User: How does this starting nanobody sit on its target, VP5 from Microviridae?

Nanobody: ELQLVESGGGLVQAGGSLTVSCAASGFTLGDFLMGWSRQAPGKERELVAGIDSLGEIVYADTVKGRFTISRDNAKNTLYLQMNSLKPEDTAMYYCARWDYEVETGKVKTYWGQGTQVTVSG

Target: MTLKFYSFHDAITNGYSSPFLQQNRAQAIRTAKWKANESKLQEIEDISLVELGDFNTETGEMFGAKPNQLCKLVDLKETYNAKS

Folding the sequences together gives this model.
């Protein structure tokens, strides 16, 4: 069985968070959406969700690839005040 | 210096329980993808459990429901609670940290020295 591993990329520092695991992109985007909605806008305005590679759950081996940006966290943040 | 030191292994009877620990030094354990792998004699190393920096957990199918991974960030220590042990769980258990190196696009894995778990009966 293979999982994917992901990171949050900060475009200002060019830094990557430690990898986290999800079964697929949709679940990774859900995680990123939760983080975006818990954060202030200025904390996430330069943060993207990136896909980095595969994690083999049988062997514990990771296989890295070139970072693939999936989305920006600002695009996932919900605006509740706009609906009043 | 980065170190991973496992302890708590030993001999236990089938159906019993055991907890192994991994003390980390040189880094903050809770900031990284950490886990346990095991290797039985004559077999390939296999994943047992992982916990990432966000607290998401993965288990191998063979241990799901019997083993629990956890961490204590104040003690910088990773745990594996093993219940309902079977002879098939006999192996050297290794603590691991998985890193991704952006500059090379490569993964690097840091391993501890291992702690032996032997399940008899």
């Amino acid at each position: 069985m293979t999982l994917k591993f992901y990171s949050f990329h900060d475009a200002i520092t060019n830094g990557y968070s430690s990898p986290f695991l999800q079964q697929n992109r949709a679940q990774a985007i859900r995680t990123a959406k939760w983080k975006a909605n818990e954060s202030k806008l200025q904390e996430i305005e330069d943060i993207s969700l990136v896909e980095l590679g595969d994690f083999n759950t049988e062997t514990g081996e990771m296989f890295g690839a070139k970072p693939n940006q999936l989305c920006k966290l600002v695009d996932l943040k919900e605006t509740y005040n706009a609906k009043s | 210096e980065l170190q991973l030191v496992e302890s708590g292994g030993g001999l236990v009877q089938a159906g019993g329980s055991l907890t192994v620990s991994c003390a980390a030094s040189g880094f903050t354990l809770g900031d990284f993808l950490m886990g346990w792998s095991r290797q039985a004699p004559g077999k390939e190393r296999e994943l047992v459990a992982g916990i990432d920096s966000l607290g998401e957990i993965v288990y191998a199918d063979t241990v799901k429901g019997r083993f629990t991974i956890s961490r204590d960030n104040a003690k910088n220590t990773l745990y594996l609670q093993m219940n309902s042990l079977k002879p098939e769980d006999t192996a050297m258990y290794y603590c691991a940290r998985w890193d991704y190196e952006v500059e090379t696009g490569k993964v690097k894995t840091y391993w501890g020295q291992g702690t032996q778990v032997t399940v008899s009966g």

Reply: Every structure and outcome here is computed, with a prediction model's interface score standing in for lab measurement.

The binder's CDR3 covers a largely hydrophobic surface. W98 lies against target F55, G60 and M62, Y100 against target F5, L52, G64 and P67, V102 against target Y16, and V107 against target M62 and F63. W98 and Y100 also hydrogen-bond to the target backbone, at G60 and A65 respectively.

In CDR2, D52 and L54 rest on target F20, D52 bonds to the backbone of target L21, and V58 meets target L3. In CDR1, the D31 backbone bonds to target S18, while L33 touches target L21 and M62. Framework L47 sits along the target stretch from F55 to G60. Numbering is sequential along each chain, not by an antibody scheme.

User: What does E56N do as the first step?

Reply: The modelled interface improves greatly, and this becomes the working design. In CDR2, E56 only grazed target Q22, whereas N56 hydrogen-bonds to the backbone of target L21. A shorter, neutral amide probably suits this strand because it can donate a hydrogen bond. Elsewhere, binder V102 gains target L52 and P67, while Y100 loses target P67 and its bond to A65.

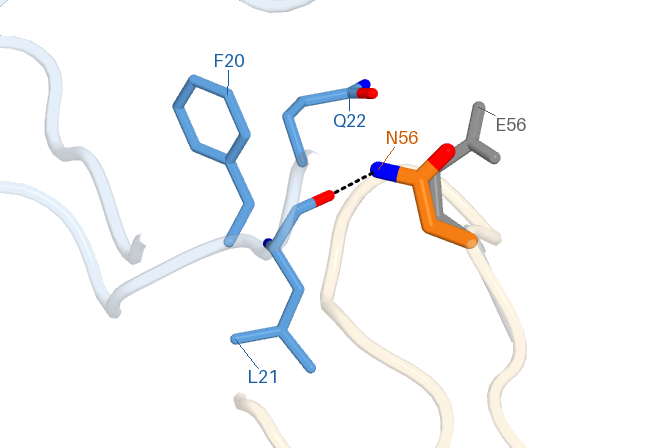
E56N beside target F20, L21 and Q22, with the old side chain gray, the new one orange and target residues blue. The close-ups each come from a single predicted structure, whose polar contacts are dashed; some don't hold up in repeat predictions, and the text doesn't count them.

User: What about D52E, in the same loop?

Reply: It is a far poorer predicted binder, so D52 stays. Aspartate rested on target F20 and bonded to the L21 backbone, but with glutamate the binder cannot be placed reliably. Since the charge is unchanged, the extra length is the likely problem.

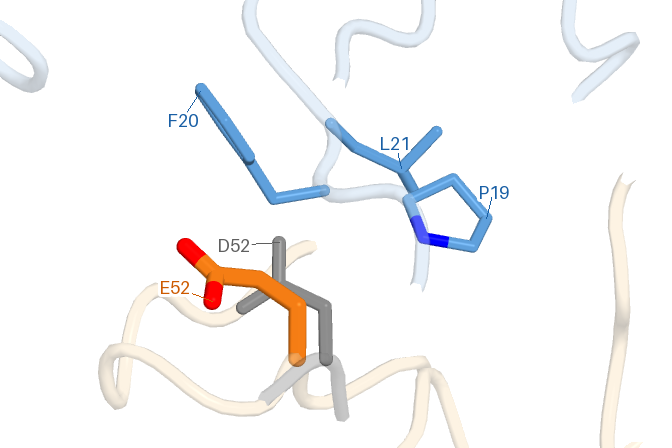
D52E with target P19, F20 and L21.

User: And T28P together with G105Y?

Reply: The score is about level, and neither change is kept. Position 28 in CDR1 has no lasting target contact with either residue. In CDR3, tyrosine reaches target A65, K66 and P67, where glycine had no stable partner. Binder Y100 regains its bond to target A65, but V102 loses target L52 and P67, so gains and losses may cancel.

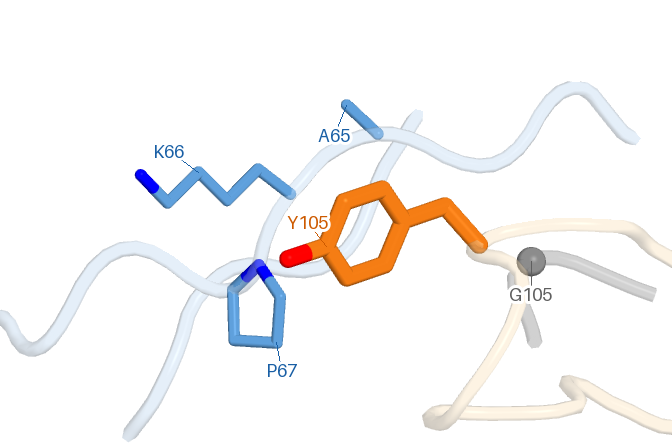
G105Y with target A65, K66 and P67.

User: How does Y100M fare?

Reply: It is inferior by the score, and tyrosine remains. Methionine touches the same target residues, F5, L52, M62 and G64, so the partners alone do not explain the drop. A flat, rigid ring may fill this hydrophobic site better than a flexible chain.

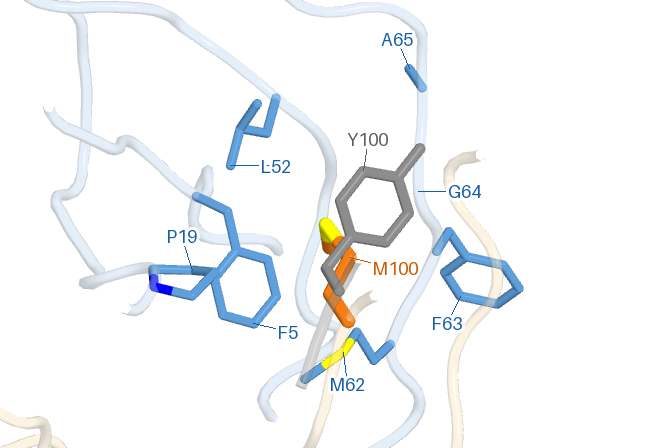
Y100M among target F5, L52, M62 and G64.

User: Suppose D31K, N56L and Y100F come together.

Reply: The modelled interface deteriorates sharply, and all three are dropped. Binder K31 makes a backbone bond to target S18, which D31 now only brushes. L56 trades the hydrogen bond to target L21 for nonpolar contact. F100, lacking the hydroxyl, keeps target F5 and L52 but exchanges M62 and G64 for P67. The loss cannot be assigned to any one change.

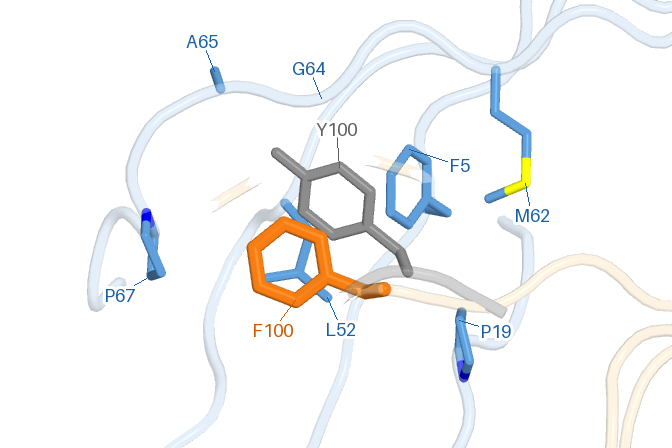
Y100F with target F5, L52, M62, G64 and P67.

User: What happens with L54W, N56A and W98I?

Reply: The result is far inferior by the score and is discarded. Previously, L54 lay on target F20, N56 bonded to target L21, and W98 covered target F55, G60 and M62. The variant has no dependable pose to compare. Alanine and isoleucine cannot make the old side-chain hydrogen bonds, and tryptophan at 54 adds bulk, so any of the three could contribute.

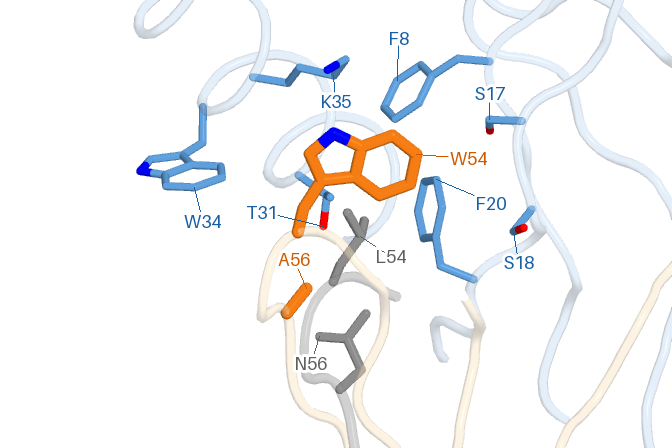
L54W and N56A, with target residues including S18, F20 and W34.

User: What does F32Q do in CDR1?

Reply: It gives a poorer predicted binder, leaving the working design as it is. Glutamine hydrogen-bonds to target S18, which phenylalanine hardly reached, and binder Y100 bonds to target A65. Meanwhile, V102 loses target L52 and P67. The cause is unclear, but added hydrogen bonds evidently do not guarantee a gain.

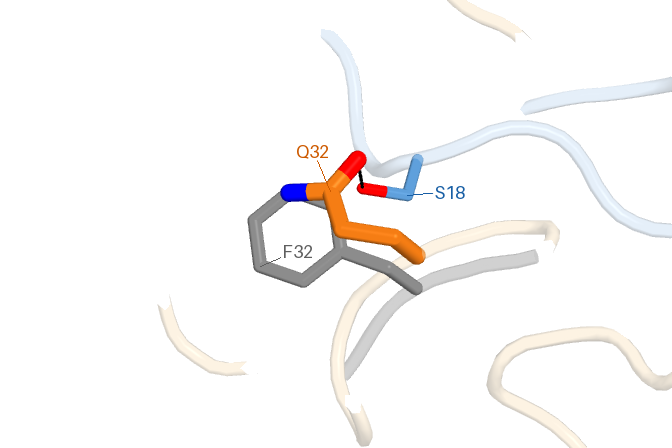
F32Q next to target S18.

User: And D99Y in CDR3?

Reply: The modelled interface deteriorates, so D99 is retained. Aspartate skimmed target M62, and tyrosine finds no consistent partner. Contacts shift elsewhere, with binder L33 gaining target M62 and V102 losing target L52 and P67. The effect may be indirect, through the shape of the loop between binder W98 and Y100.

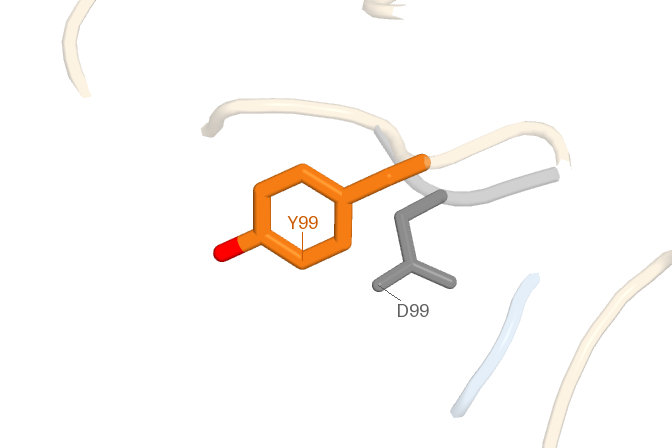
D99Y, with no target residue near enough to draw.

User: How does S53H compare with the working design?

Reply: By the score it is inferior, and it is not adopted. The CDR2 serine had only a glancing contact with target S18, while histidine lies against both S18 and F20. These contacts do not explain the decline, though the ring may be awkward to accommodate.

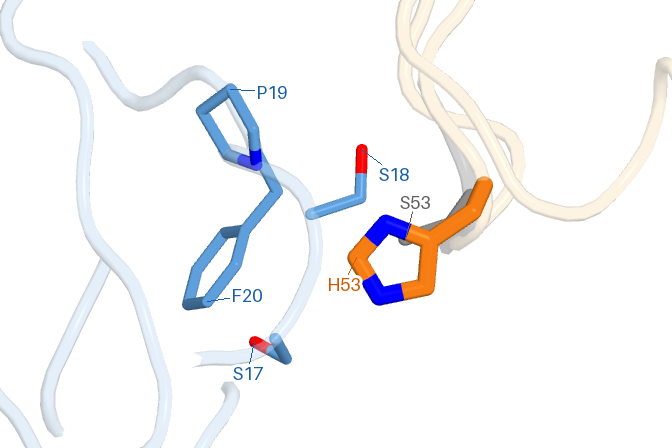
S53H alongside target S17, S18, P19 and F20.

User: What about D31E?

Reply: Predicted binding is essentially unchanged, and D31 stays. Both acids sit at the fringe of target S18, so the extra length seems to matter little here.

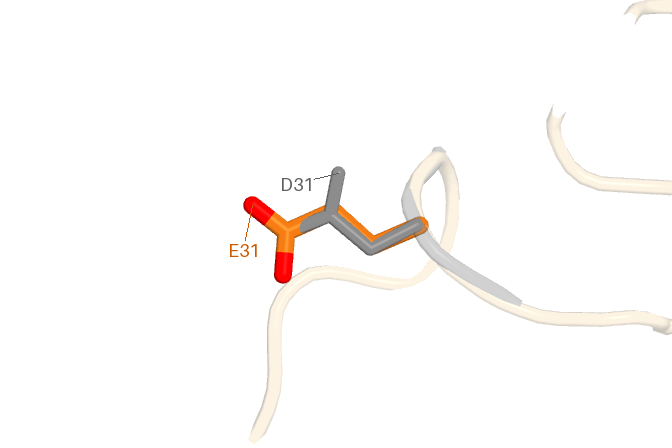
D31E, with no target residue within drawing distance.

User: What comes of pairing D99L with V102W?

Reply: This is a much poorer predicted binder, and neither change carries forward. L99 loses the faint contact with target M62. W102 keeps valine's target partners Y16 and L52 but swaps P67 for S7. The large ring could distort CDR3, although replacing D99 was already costly in another variant.

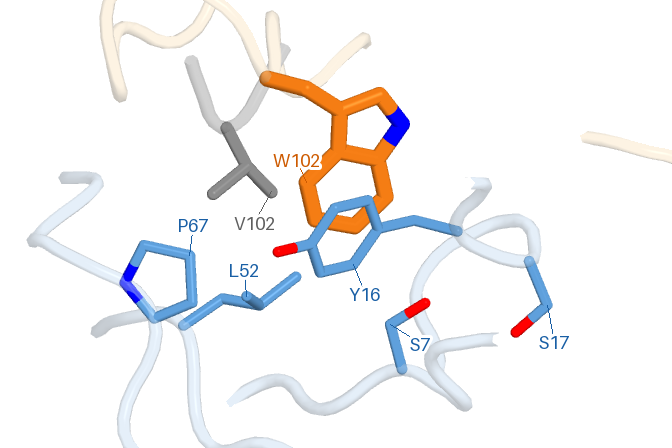
V102W with target S7, Y16, L52 and P67.

User: And D31N with V102L?

Reply: The modelled interface deteriorates greatly, so the pair is set aside. N31 turns a marginal contact with target S18 into a backbone hydrogen bond. L102 holds target Y16 but gives up L52 and P67. That lost packing may matter, but it also occurred without penalty in the T28P and G105Y step, so it is an incomplete explanation.

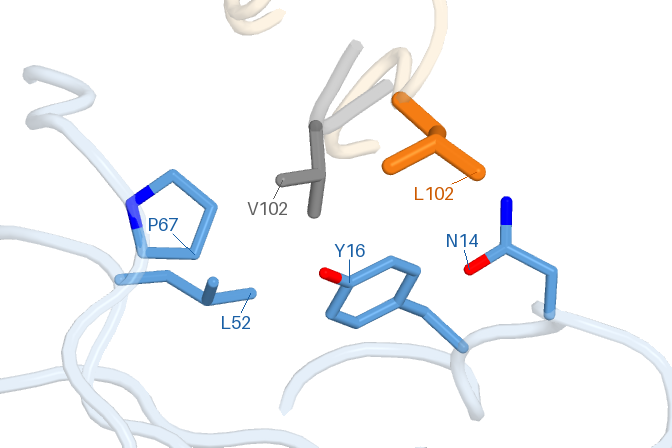
V102L with target N14, Y16, L52 and P67.

User: What does V58G do?

Reply: It is far inferior by the score, and valine stays. Binder V58 nestled against target L3 and T57, and with glycine no trustworthy pose emerges. Removing the side chain probably costs hydrophobic contact and may loosen the end of CDR2.

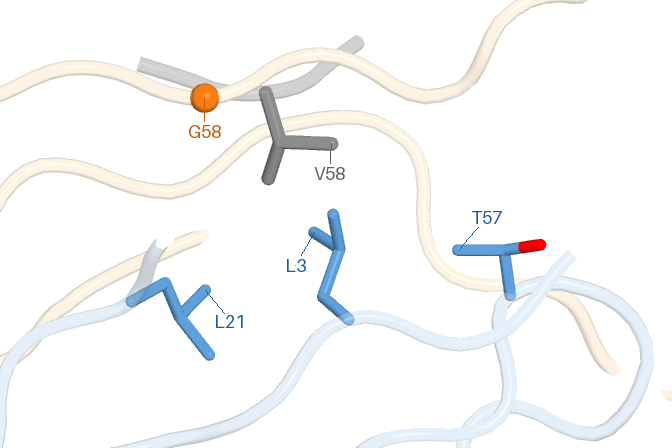
V58G with target L3, L21 and T57.

User: How do F32E, V102P and G105Y do together?

Reply: They make a better predicted binder, and all three enter the working design. E32 hydrogen-bonds to target S18, which F32 scarcely met. P102 retains only target Y16, while Y105 spreads over target A65, K66 and P67 and adds a bond between its backbone and that of A65. Binder Y100 also bonds to target A65 again, and L33 regains target M62.

G105Y brought no gain alongside T28P, so its setting seems important. Proline at 102 may shape the loop to present the tyrosine, but this step does not separate the contributions.

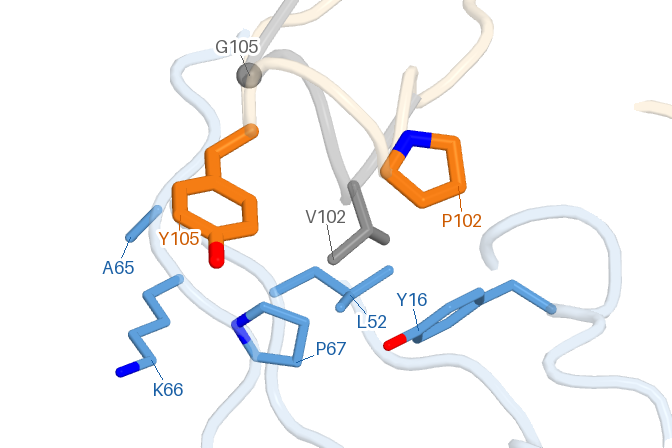
V102P and G105Y with target Y16, L52, A65, K66 and P67.

User: From there, what about Y100I?

Reply: The modelled interface deteriorates steeply, and Y100 is kept. Isoleucine still meets target F5 and L52 but loses G64 and the bond to the A65 backbone. Binder L33 also loses target M62. As with methionine, hydrophobicity alone appears insufficient, and tyrosine's ring, reach and hydroxyl may all count.

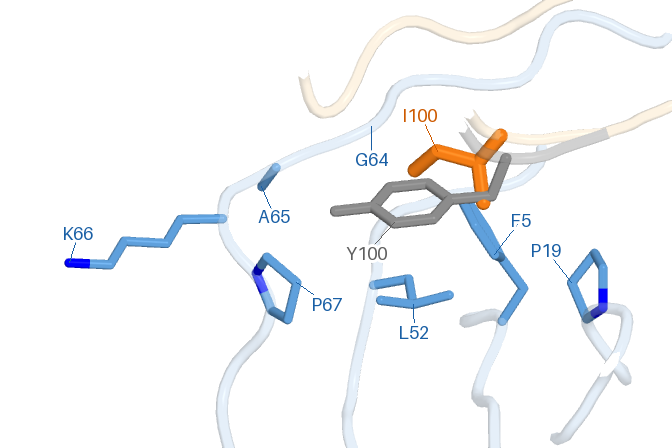
Y100I with target F5, L52, G64 and A65.

User: What if E32R reverses the charge at 32?

Reply: The score hardly moves, and E32 remains. Glutamate's hydrogen bond to target S18 gives way to a fleeting arginine contact. This suggests that neither that bond nor the negative charge is essential.

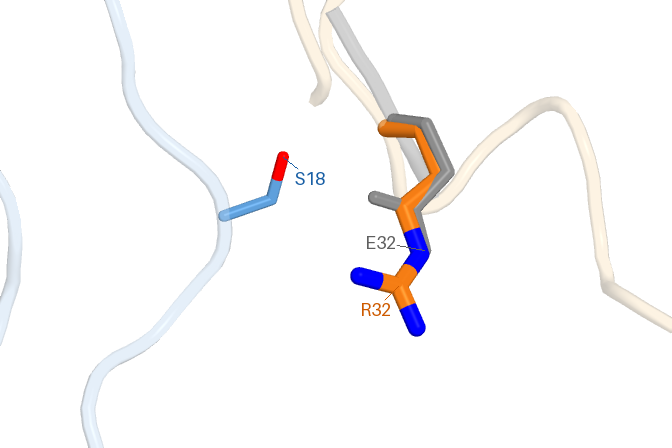
E32R beside target S18.

User: What about D52A, N56F and P102L?

Reply: It is a comparable predicted binder, so the working design stands. Both CDR2 hydrogen bonds to the backbone of target L21 disappear. Instead, A52 leaves target F20 to touch L21, and F56 leans on target L3 and L21, while binder S53 gains a bond to the backbone of target S18. L102 meets target Y16 as proline did. The new contacts may compensate for the lost bonds.

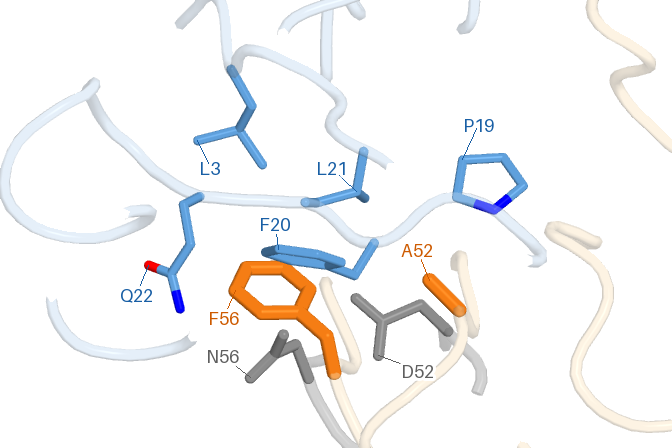
D52A and N56F with target L3, F20 and L21.

User: And D31N combined with E101R?

Reply: This design is superior by the score, and both changes are kept. N31 bonds to target S18 through its side chain, where D31 used its backbone. Position 101 in CDR3 has no persistent target contact before or after. The amide may suit the serine, or the more positive overall charge may help. Neither change is isolated, and D31N also appeared in a much poorer variant with V102L.

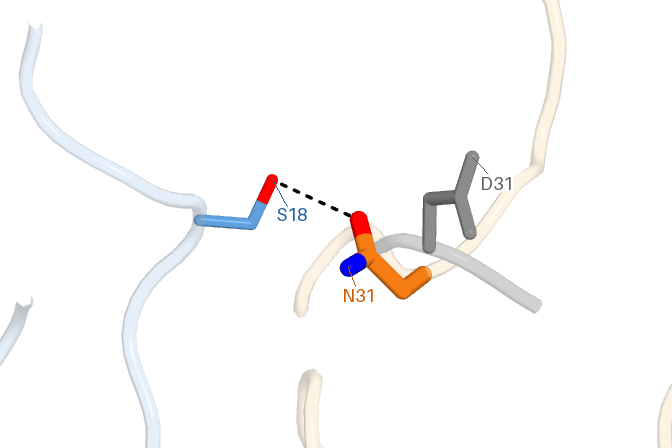
D31N beside target S18.

User: Which design is best overall?

Reply: The one just reached, a far better predicted binder than the start, with a confidently modelled interface. It carries D31N, F32E, E56N, E101R, V102P and G105Y.

Its sequence: ELQLVESGGGLVQAGGSLTVSCAASGFTLGNELMGWSRQAPGKERELVAGIDSLGNIVYADTVKGRFTISRDNAKNTLYLQMNSLKPEDTAMYYCARWDYRPETYKVKTYWGQGTQVTVSG

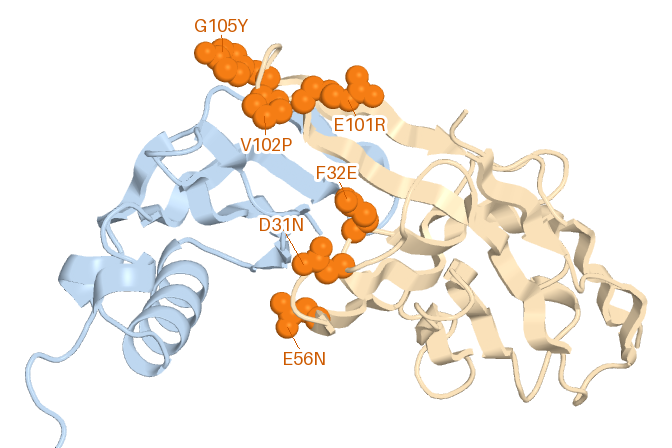
The whole final complex, with the target pale blue, the binder pale orange and side chains that differ from the start as orange spheres.

User: What does this target want from a binder?

Reply: The predictions favor aromatic CDR3 residues that combine packing with hydrogen bonds to the target backbone. W98 covers target F55, G60 and M62, Y100 fits against target F5, L52 and G64, and Y105 follows target A65 to P67. Compact nonpolar residues surround them, with P102 on target Y16, L33 and V107 on target M62, and framework L47 on target F55.

Along target S18 to L21, they favor small polar side chains at binder N31, D52 and S53, with L54 on target F20. Asparagine over glutamate at 56 is the clearest single gain, although N56 is not among the final design's main contacts. A nonpolar pair at 52 and 56 is tolerated in one combination, and position 32 accepts either charge.

The predictions argue against replacing binder Y100, lengthening D52 to glutamate, putting histidine at 53, stripping V58 to glycine, or exchanging D99 for a large hydrophobic residue. They also show that an extra contact need not help, so each change is best judged within the whole interface.